# A minibinder against an aspartyl/asparaginyl/proline hydroxylase domain

A phenylalanine projects from a helix of the target, an aspartyl/asparaginyl/proline hydroxylase domain-containing protein, in a site that mixes nonpolar side chains with several arginines.

Target sequence: MSHIKLLWRGLNVQPMRAALAQHPELWDQQTGRTAAEDSPHHGLSDIWARYADPQTMREDGSHDSIWYPPADVLPVRDIVFPLMAGVRGERLGGVLITRIKPGQICKPHTDPGWHARHYDKYAVQIAAAPEQAFHFEGEKLVTVPGDIYWFDNSFTHWVTNESDTDRITMIVCIKTERK

The starting minibinder has 63 residues: SLAGNFSPLSREEFVRLAVRYHREDGISIEEAIRLYISILPDGTTPEDLAEIRAELERLIAER

Computed backbone of the complex, before any changes:
């Protein structure tokens, strides 16, 4: 069975692309996912639109998510809530916009921790080129701007950018009824 | 196109989800109305939208 699946094609991501271009200061306001040398995201950039509320952290790592300031200027909610309703989402977790520059990779990994196990991972492709891909062992997905896909973050995955343009992906963490 | 991959919600299910999303996940009423427009059954009227807005406003105000 495939660990990655295209769900929708043709979402209008131009408003998000325009907002990101107008607000370059939003990148890397939080470095908690990218700074550690052993992180698969080390050296990459991201924007936290919604993520962990440290005030709600429990001993088992469970926590609530909160909106971060970038969500006030980026049109995140207008994309995320239609996706939530479409998959019958029960609860919204993290919403993270990631950037992989030409020649960078997100290194092979599985996603550890409570948040990664609790939420299913969806992705909205904001910027892409044909020489970029999302990989699993034995399969890959090449995406275009406006694609929405799901991936199983419990299996080893990695992301490559062999193009001359940035890859920008919005990761949307959604808990559905089952599991 | 892969249009229509997200199945429509009943009005009752939509209202329940929209109230939940407002209280817990931060959707605004205006965003919820735009969401309902994006998933409408055929035949939805401006009067139907006004009724949904009023219902959302009432349920949210009942906190």
């Amino acid at each position: 069975m495939s660990h990655i699946k295209l769900l929708w094609r043709g979402l209008n991501v131009q408003p998000m692309r325009a907002a990101l271009a107008q607000h370059p200061e939003l990148w890397d306001q939080q470095t908690g996912r990218t700074a550690a040398e052993d992180s698969p995201h080390h050296g990459l950039s991201d924007i936290w639109a919604r993520y962990a509320d440290p005030q709600t952290m429990r001993e088992d790592g469970s926590h609530d998510s909160i909106w971060y300031p970038p969500a006030d200027v980026l049109p995140v909610r207008d994309i995320v809530f239609p996706l939530m309703a479409g998959v019958r989402g029960e609860r919204l977790g993290g919403v993270l916009i990631t950037r992989i520059k030409p020649g960078q990779i997100c290194k092979p990994h599985t996603d550890p921790g409570w948040h990664a196990r609790h939420y299913d991972k969806y992705a909205v492709q904001i910027a892409a080129a044909p020489e970029q891909a999302f990989h699993f062992e034995g399969e890959k997905l090449v995406t275009v701007p406006g694609d929405i896909y799901w991936f199983d973050n419990s299996f080893t995955h990695w992301v490559t950018n062999e193009s001359d343009t940035d890859r920008i992906t919005m990761i949307v963490c959604i808990k559905t009824e089952r599991k | 196109s892969l249009a229509g991959n997200f199945s429509p919600l009943s009005r009752e299910e939509f209202v329940r989800l929209a109230v939940r999303y407002h209280r817990e996940d931060g959707i605004s009423i205006e965003e919820a109305i735009r969401l309902y427009i994006s998933i409408l059954p055929d035949g939805t009227t401006p009067e139907d939208l006004a009724e949904i807005r009023a219902e959302l406003e009432r349920l949210i105000a009942e906190r």

Every structure and every change in binding described here comes from computation, not measurement. Each mutant is made from, and compared with, the parent sequence, meaning the best design up to that point.

## The binder's N-terminal loop and second helix

Q: Binder Phe6 lies against target Trp8, Leu83, Gly86 and Ile148. Binder Glu31, in the second helix, rests on target Arg77 near the like-charged Asp78. What is the expected affinity change for the F6Y and E31R mutant?

A: A large decrease. The binder can no longer be placed reliably, so its new contacts are unknown and neither substitution can be blamed alone.

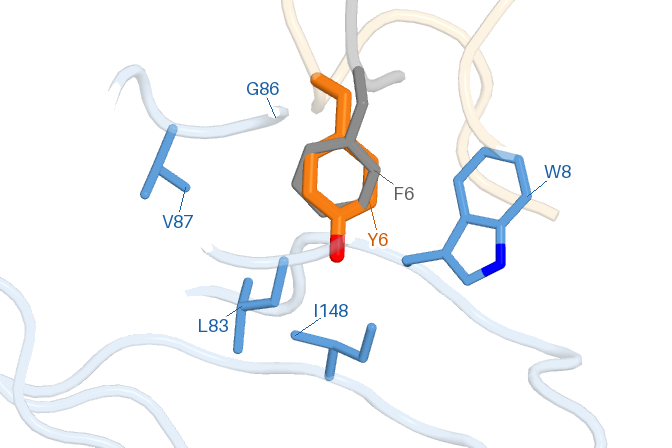
F6Y, with the old side chain in gray, the new one in orange, and target residues including Trp8, Leu83 and Ile148 in blue. Each close-up shows one of several predicted models, with close polar atoms joined by dashes; the description keeps to bonds found in a majority of the models.

Q: Does E31Q, which neutralizes the binder glutamate beside target Arg77 and Asp78, tend to improve or spoil binding?

A: It is predicted to spoil it. Gln31 still lies against target Arg77, which suggests that attraction to the arginine is worth more than relief from the nearby aspartate.

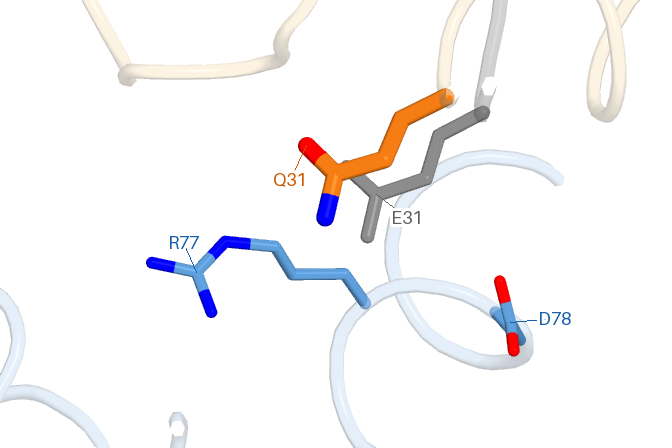
E31Q beside target Arg77 and Asp78.

Q: E31S replaces the same glutamate, resting on target Arg77, with a small polar residue. Which better describes this mutant: a stronger binder than the parent sequence, or a weaker one?

A: A far weaker one, by prediction, with no dependable binding geometry. Serine gives up reach as well as charge, which may be why it fares worse than glutamine.

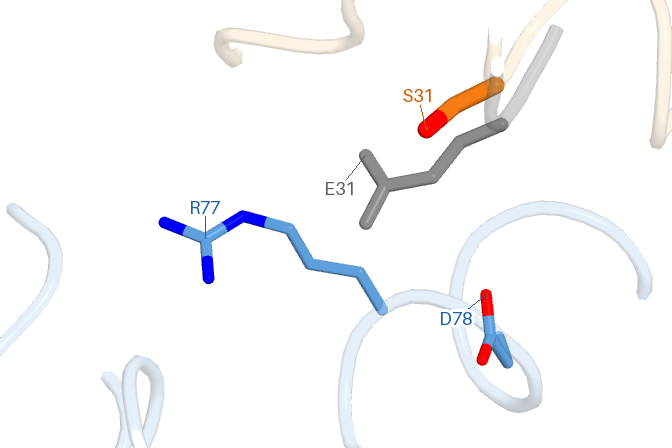
E31S beside target Arg77 and Asp78.

Q: The backbone of binder Pro8 hydrogen-bonds to target Arg88, while binder Glu31 meets target Arg77. Is P8K with E31D expected to increase affinity?

A: No; a decrease is expected. Lys8 and Asp31 only graze their respective arginines, and binder Ser7 loses its hydrogen bonds to target Arg88, although binder Glu24 and Asp25 gain contacts with target Arg91. Proline may brace the loop and aspartate may be too short, but the two effects cannot be separated.

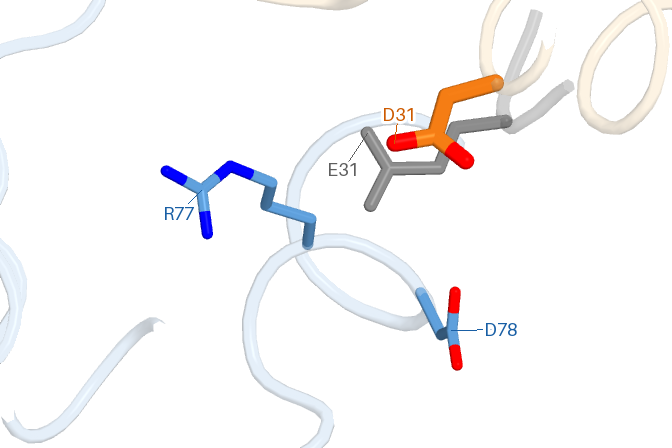
E31D beside target Arg77 and Asp78.

Q: Binder Phe6 spans target Trp8, Leu83, Gly86 and Ile148, while Leu17, in the binder's first helix, just brushes target Gly89. Would a mutant with F6V and L17Y lose grip on the target?

A: Yes, its modelled grip would loosen, so the starting design remains the parent sequence. Val6 keeps only target Gly86, Tyr17 leans on target Arg88, and binder Arg20 loses its hydrogen bond to the backbone of target Glu90. Valine may cover too little surface, though the tyrosine could share the blame.

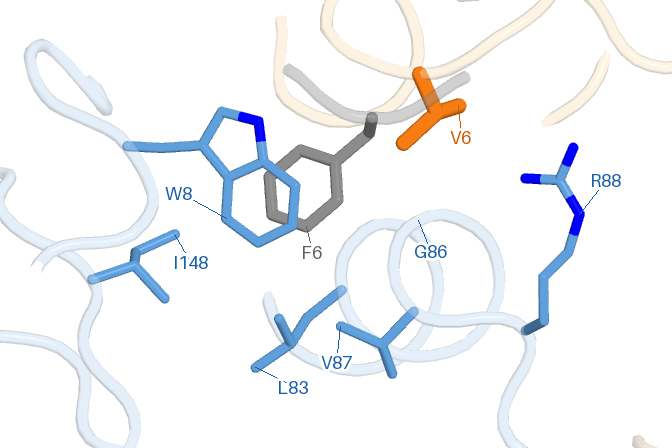
F6V among target Trp8, Leu83, Gly86 and Ile148.

## The binder's helices

Q: Glu24, in the binder's first helix, makes only glancing contact with target Arg50. What does E24H do to affinity?

A: It raises the predicted affinity, and E24H enters the parent sequence. His24 settles against target Arg91, which also gains a salt bridge with binder Asp25. The flat imidazole ring plausibly helps hold the arginine where the aspartate can reach it.

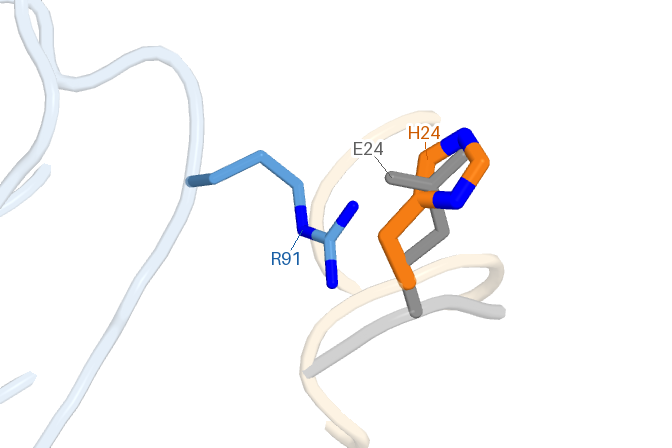
E24H next to target Arg91.

Q: Arg34, in the binder's second helix, forms a salt bridge with target Asp78. What affinity change is expected from R34Y?

A: None to speak of, and Arg34 stays. Tyr34 finds no lasting partner, and binder Glu31 slips off target Arg77. The lost bridge apparently contributes little, as is common for ion pairs that compete with water.

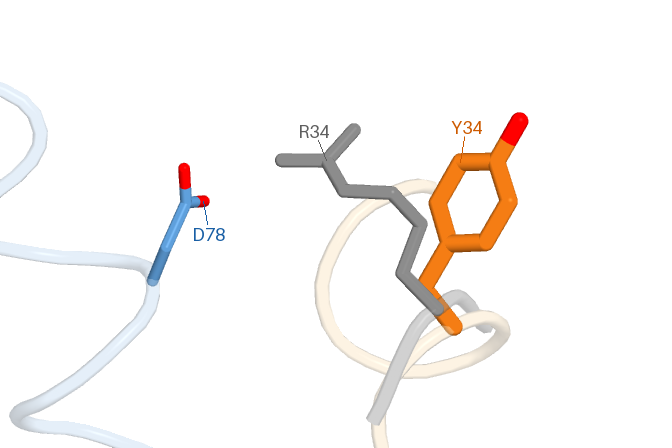
R34Y near target Asp78.

Q: Tyr21, in the binder's first helix, sits against target Phe81, Met84, Ala85 and Gly89, and hydrogen-bonds to the backbones of Met84 and Gly89. Does Y21I tend to improve or spoil binding?

A: It is predicted to spoil it badly. Ile21 reaches only target Phe81, and the binder shifts. A few contacts form elsewhere, but binder Leu2 leaves target Trp8, and binder Asp25 loses its hydrogen bond to target Trp67 and its packing against Arg91. Position 21 seems to need a large ring with a hydrogen-bond donor, and isoleucine offers neither.

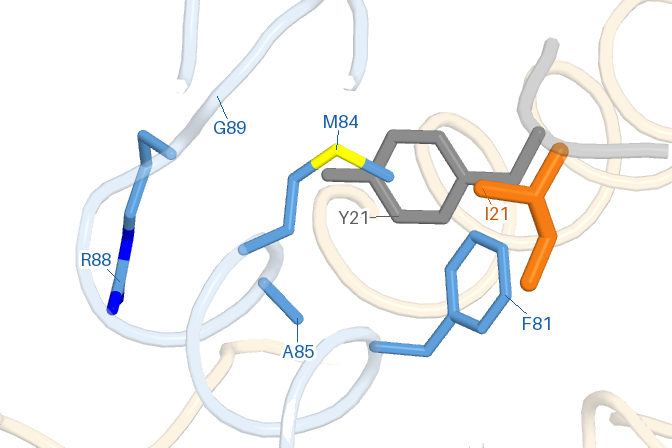
Y21I among target Phe81, Met84, Ala85 and Gly89.

## The target's nonpolar surfaces around Phe81 and Trp8

Q: In the current parent sequence, binder Phe6 touches target Leu7 and Gly86, and binder Tyr21 lies across target Phe81, Met84, Ala85 and Gly89. Do F6L and Y21W together give a stronger binder or a weaker one?

A: A stronger one, as computed, and both are carried forward. Leu6 keeps the same partners, while Trp21 covers target Phe81, Met84 and Ala85 and hydrogen-bonds to the Gly89 backbone. Binder Ser7 trades a backbone hydrogen bond with target Arg88 for one with Gly86, and the binder's second helix loses contacts with target Arg77 and Asp78. The indole preserves the ring and donor that isoleucine lacks, but the gain belongs to the pair of substitutions.

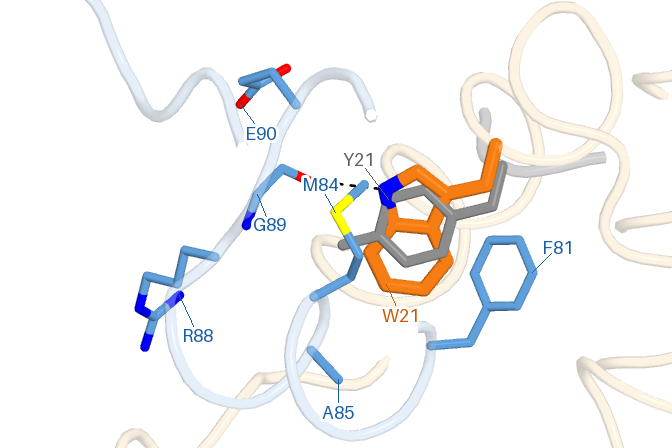
Y21W among target Phe81, Met84, Ala85 and Gly89.

Q: Ser1, at the binder's tip, scarcely reaches target Trp8. Is S1R expected to increase affinity?

A: No; no real change is expected, and Ser1 stays. Arg1 makes no persistent contact, and binder Leu2 comes away from target Pro82 and Leu83. The chain end is probably too mobile to hold a long side chain against the target.

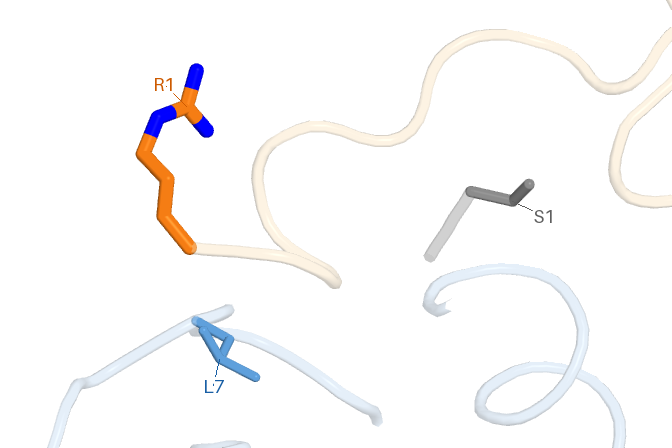
S1R near target Leu7, with the old binder superimposed on the new pose.

Q: In the binder's N-terminal loop, Leu2 contacts target Trp8, Pro82, Leu83 and Ile148, and Asn5 touches target Trp8. Binder Ser7 hydrogen-bonds to target Gly86 and Arg88, and binder Leu9 rests on target Ala85 and Arg88. What do L2F, N5Q, S7E and L9I together do to affinity?

A: They raise it in the model, and all four join the parent sequence. Phe2 keeps the leucine's partners and adds target Leu11, while Gln5 hydrogen-bonds to the backbone of target Arg9. Glu7 only skims target Arg88, and Ile9 retains that arginine but not Ala85. Broader nonpolar coverage and the new hydrogen bond may outweigh the losses, although no substitution is tested alone.

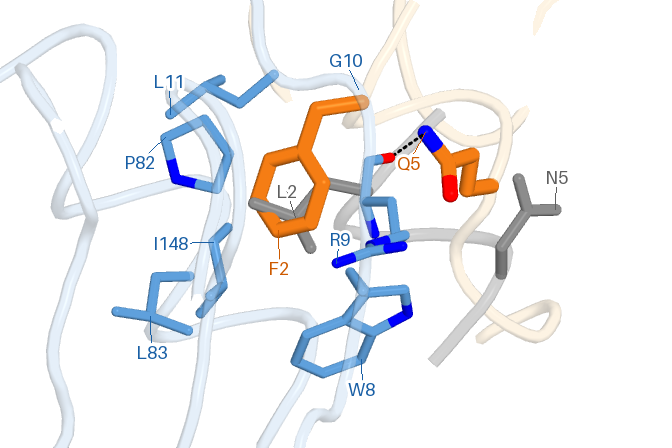
L2F and N5Q with target Trp8, Arg9, Leu11, Pro82, Leu83 and Ile148.

## The binder's first helix and the loop that follows

Q: Binder Arg16 forms a salt bridge with target Glu90, and binder Leu17 lies against target Arg88 and Glu90. Would a mutant with R16L and L17R lose grip on the target?

A: Yes, its grip is predicted to loosen. Leu16 has no stable partner, while Arg17 takes over the bridge and hydrogen-bonds to the backbones of target Arg88 and Gly89. Elsewhere some contacts appear, but binder Gln5 and Arg20 lose their hydrogen bonds to the target backbone, and binder Ile9 leaves target Arg88. Fitting the arginine here may cost more than its bonds repay.

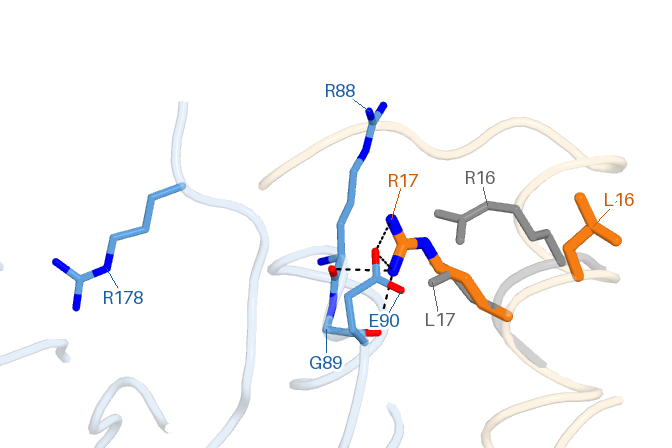
L17R and R16L with target Arg88, Gly89 and Glu90.

Q: Ile27, in the loop between the binder's first two helices, touches target Phe81. Does I27L tend to improve or spoil binding?

A: It seems to do neither in the prediction, and is not kept. Leu27 also meets target Phe81, and the backbone of binder Glu7 gains a hydrogen bond to target Arg88. The two isomers probably offer the ring much the same nonpolar surface.

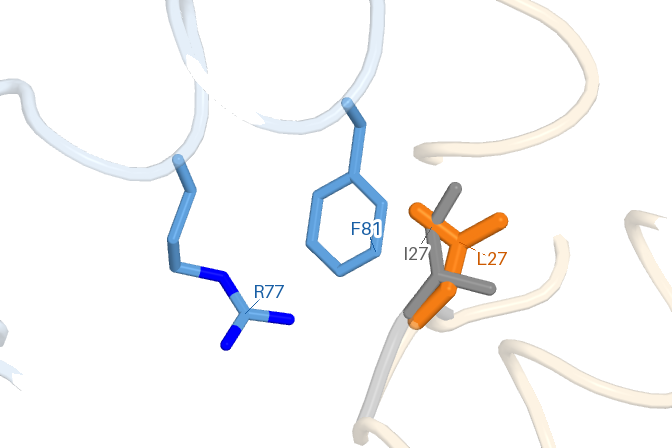
I27L beside target Arg77 and Phe81.

Q: Binder Ile27 rests on target Phe81, while Ile39, in the binder's second helix, hardly meets target Ala85. Does I27L with I39V make a stronger binder or a weaker one?

A: Neither; it is computed to bind equivalently, and the parent sequence stands. Leu27 keeps the contact with target Phe81, and Val39 remains at the fringe of target Ala85, where one carbon fewer probably matters little.

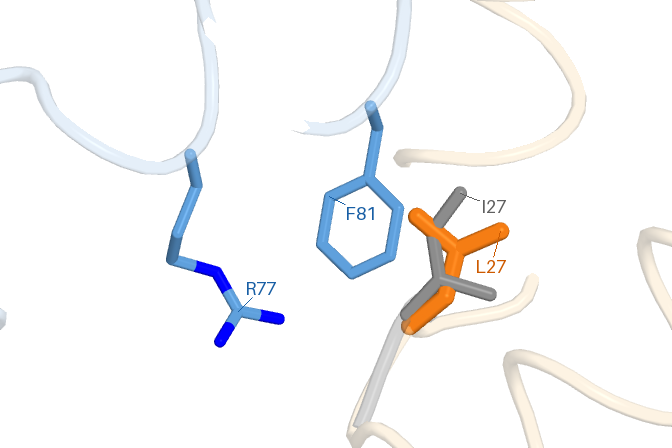
I27L in the double mutant, with target Arg77 and Phe81.

Q: Binder His24 contacts target Arg50 and Arg91. Binder Asp25 forms salt bridges with both, hydrogen-bonds to target Trp67 and Leu92, and touches Phe81. Binder Ile27 also meets target Phe81, and binder Glu31 pairs with target Arg77. Are H24Y, D25M, I27Y and E31Y together expected to increase affinity?

A: No; a large decrease is expected. Tyr24 and Tyr27 still touch target Arg91 and Phe81 respectively, and Met25 lies among target Phe81, Met84, Arg91 and Leu92, but Tyr31 only grazes target Arg77 and Asp78. The salt bridges to all three arginines vanish, and the binder's N-terminal loop sheds contacts. Losing both acids is a likely cause, though the four substitutions cannot be disentangled.

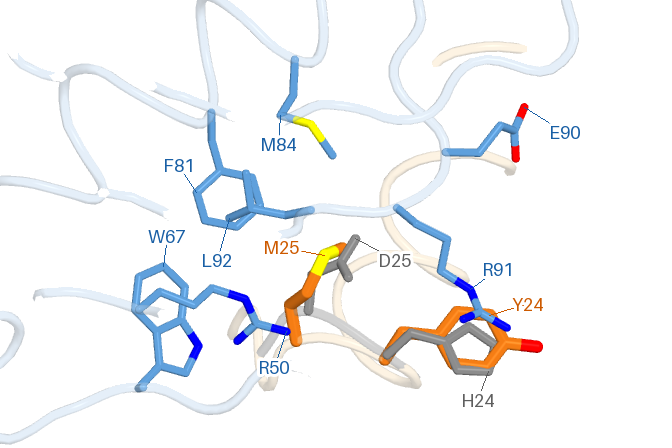
D25M and H24Y with target Arg50, Trp67, Phe81, Met84, Arg91 and Leu92.

## The whole interface

The best design overall carries L2F, N5Q, F6L, S7E, L9I, Y21W and E24H. It is predicted to bind far better than the starting design, and its interface is modelled with confidence.

Final sequence: SFAGQLEPISREEFVRLAVRWHRHDGISIEEAIRLYISILPDGTTPEDLAEIRAELERLIAER

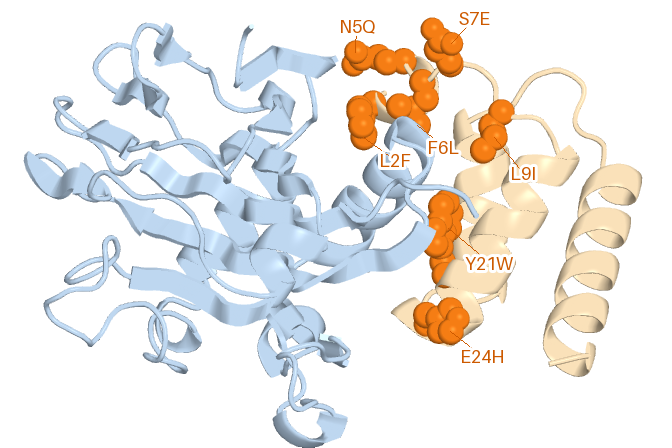
The final complex, with the target in pale blue, the binder in pale orange, and side chains that differ from the start as orange spheres.

The predictions favor a large aromatic hydrogen-bond donor at binder position 21, covering target Phe81, Met84 and Ala85 and reaching the Gly89 backbone. Aliphatic residues at binder positions 27 and 35 complete the packing around target Phe81. In the N-terminal loop, the favored combination includes Phe2 on the patch around target Trp8, Gln5 at the backbone of target Arg9, and Leu6 against target Gly86.

Near the target's arginines, the predictions favor binder His24 against Arg91, Asp25 paired with Arg50 and Arg91, and Glu31 beside Arg77. The substitutions tried at binder positions 1, 27, 34 and 39 make little predicted difference. The changes to avoid are removing the ring at position 21 and replacing the glutamate at 31. On the weaker evidence of combined substitutions, it also seems best to avoid losing Asp25 or Pro8, putting valine or tyrosine at position 6, or moving the arginine from 16 to 17.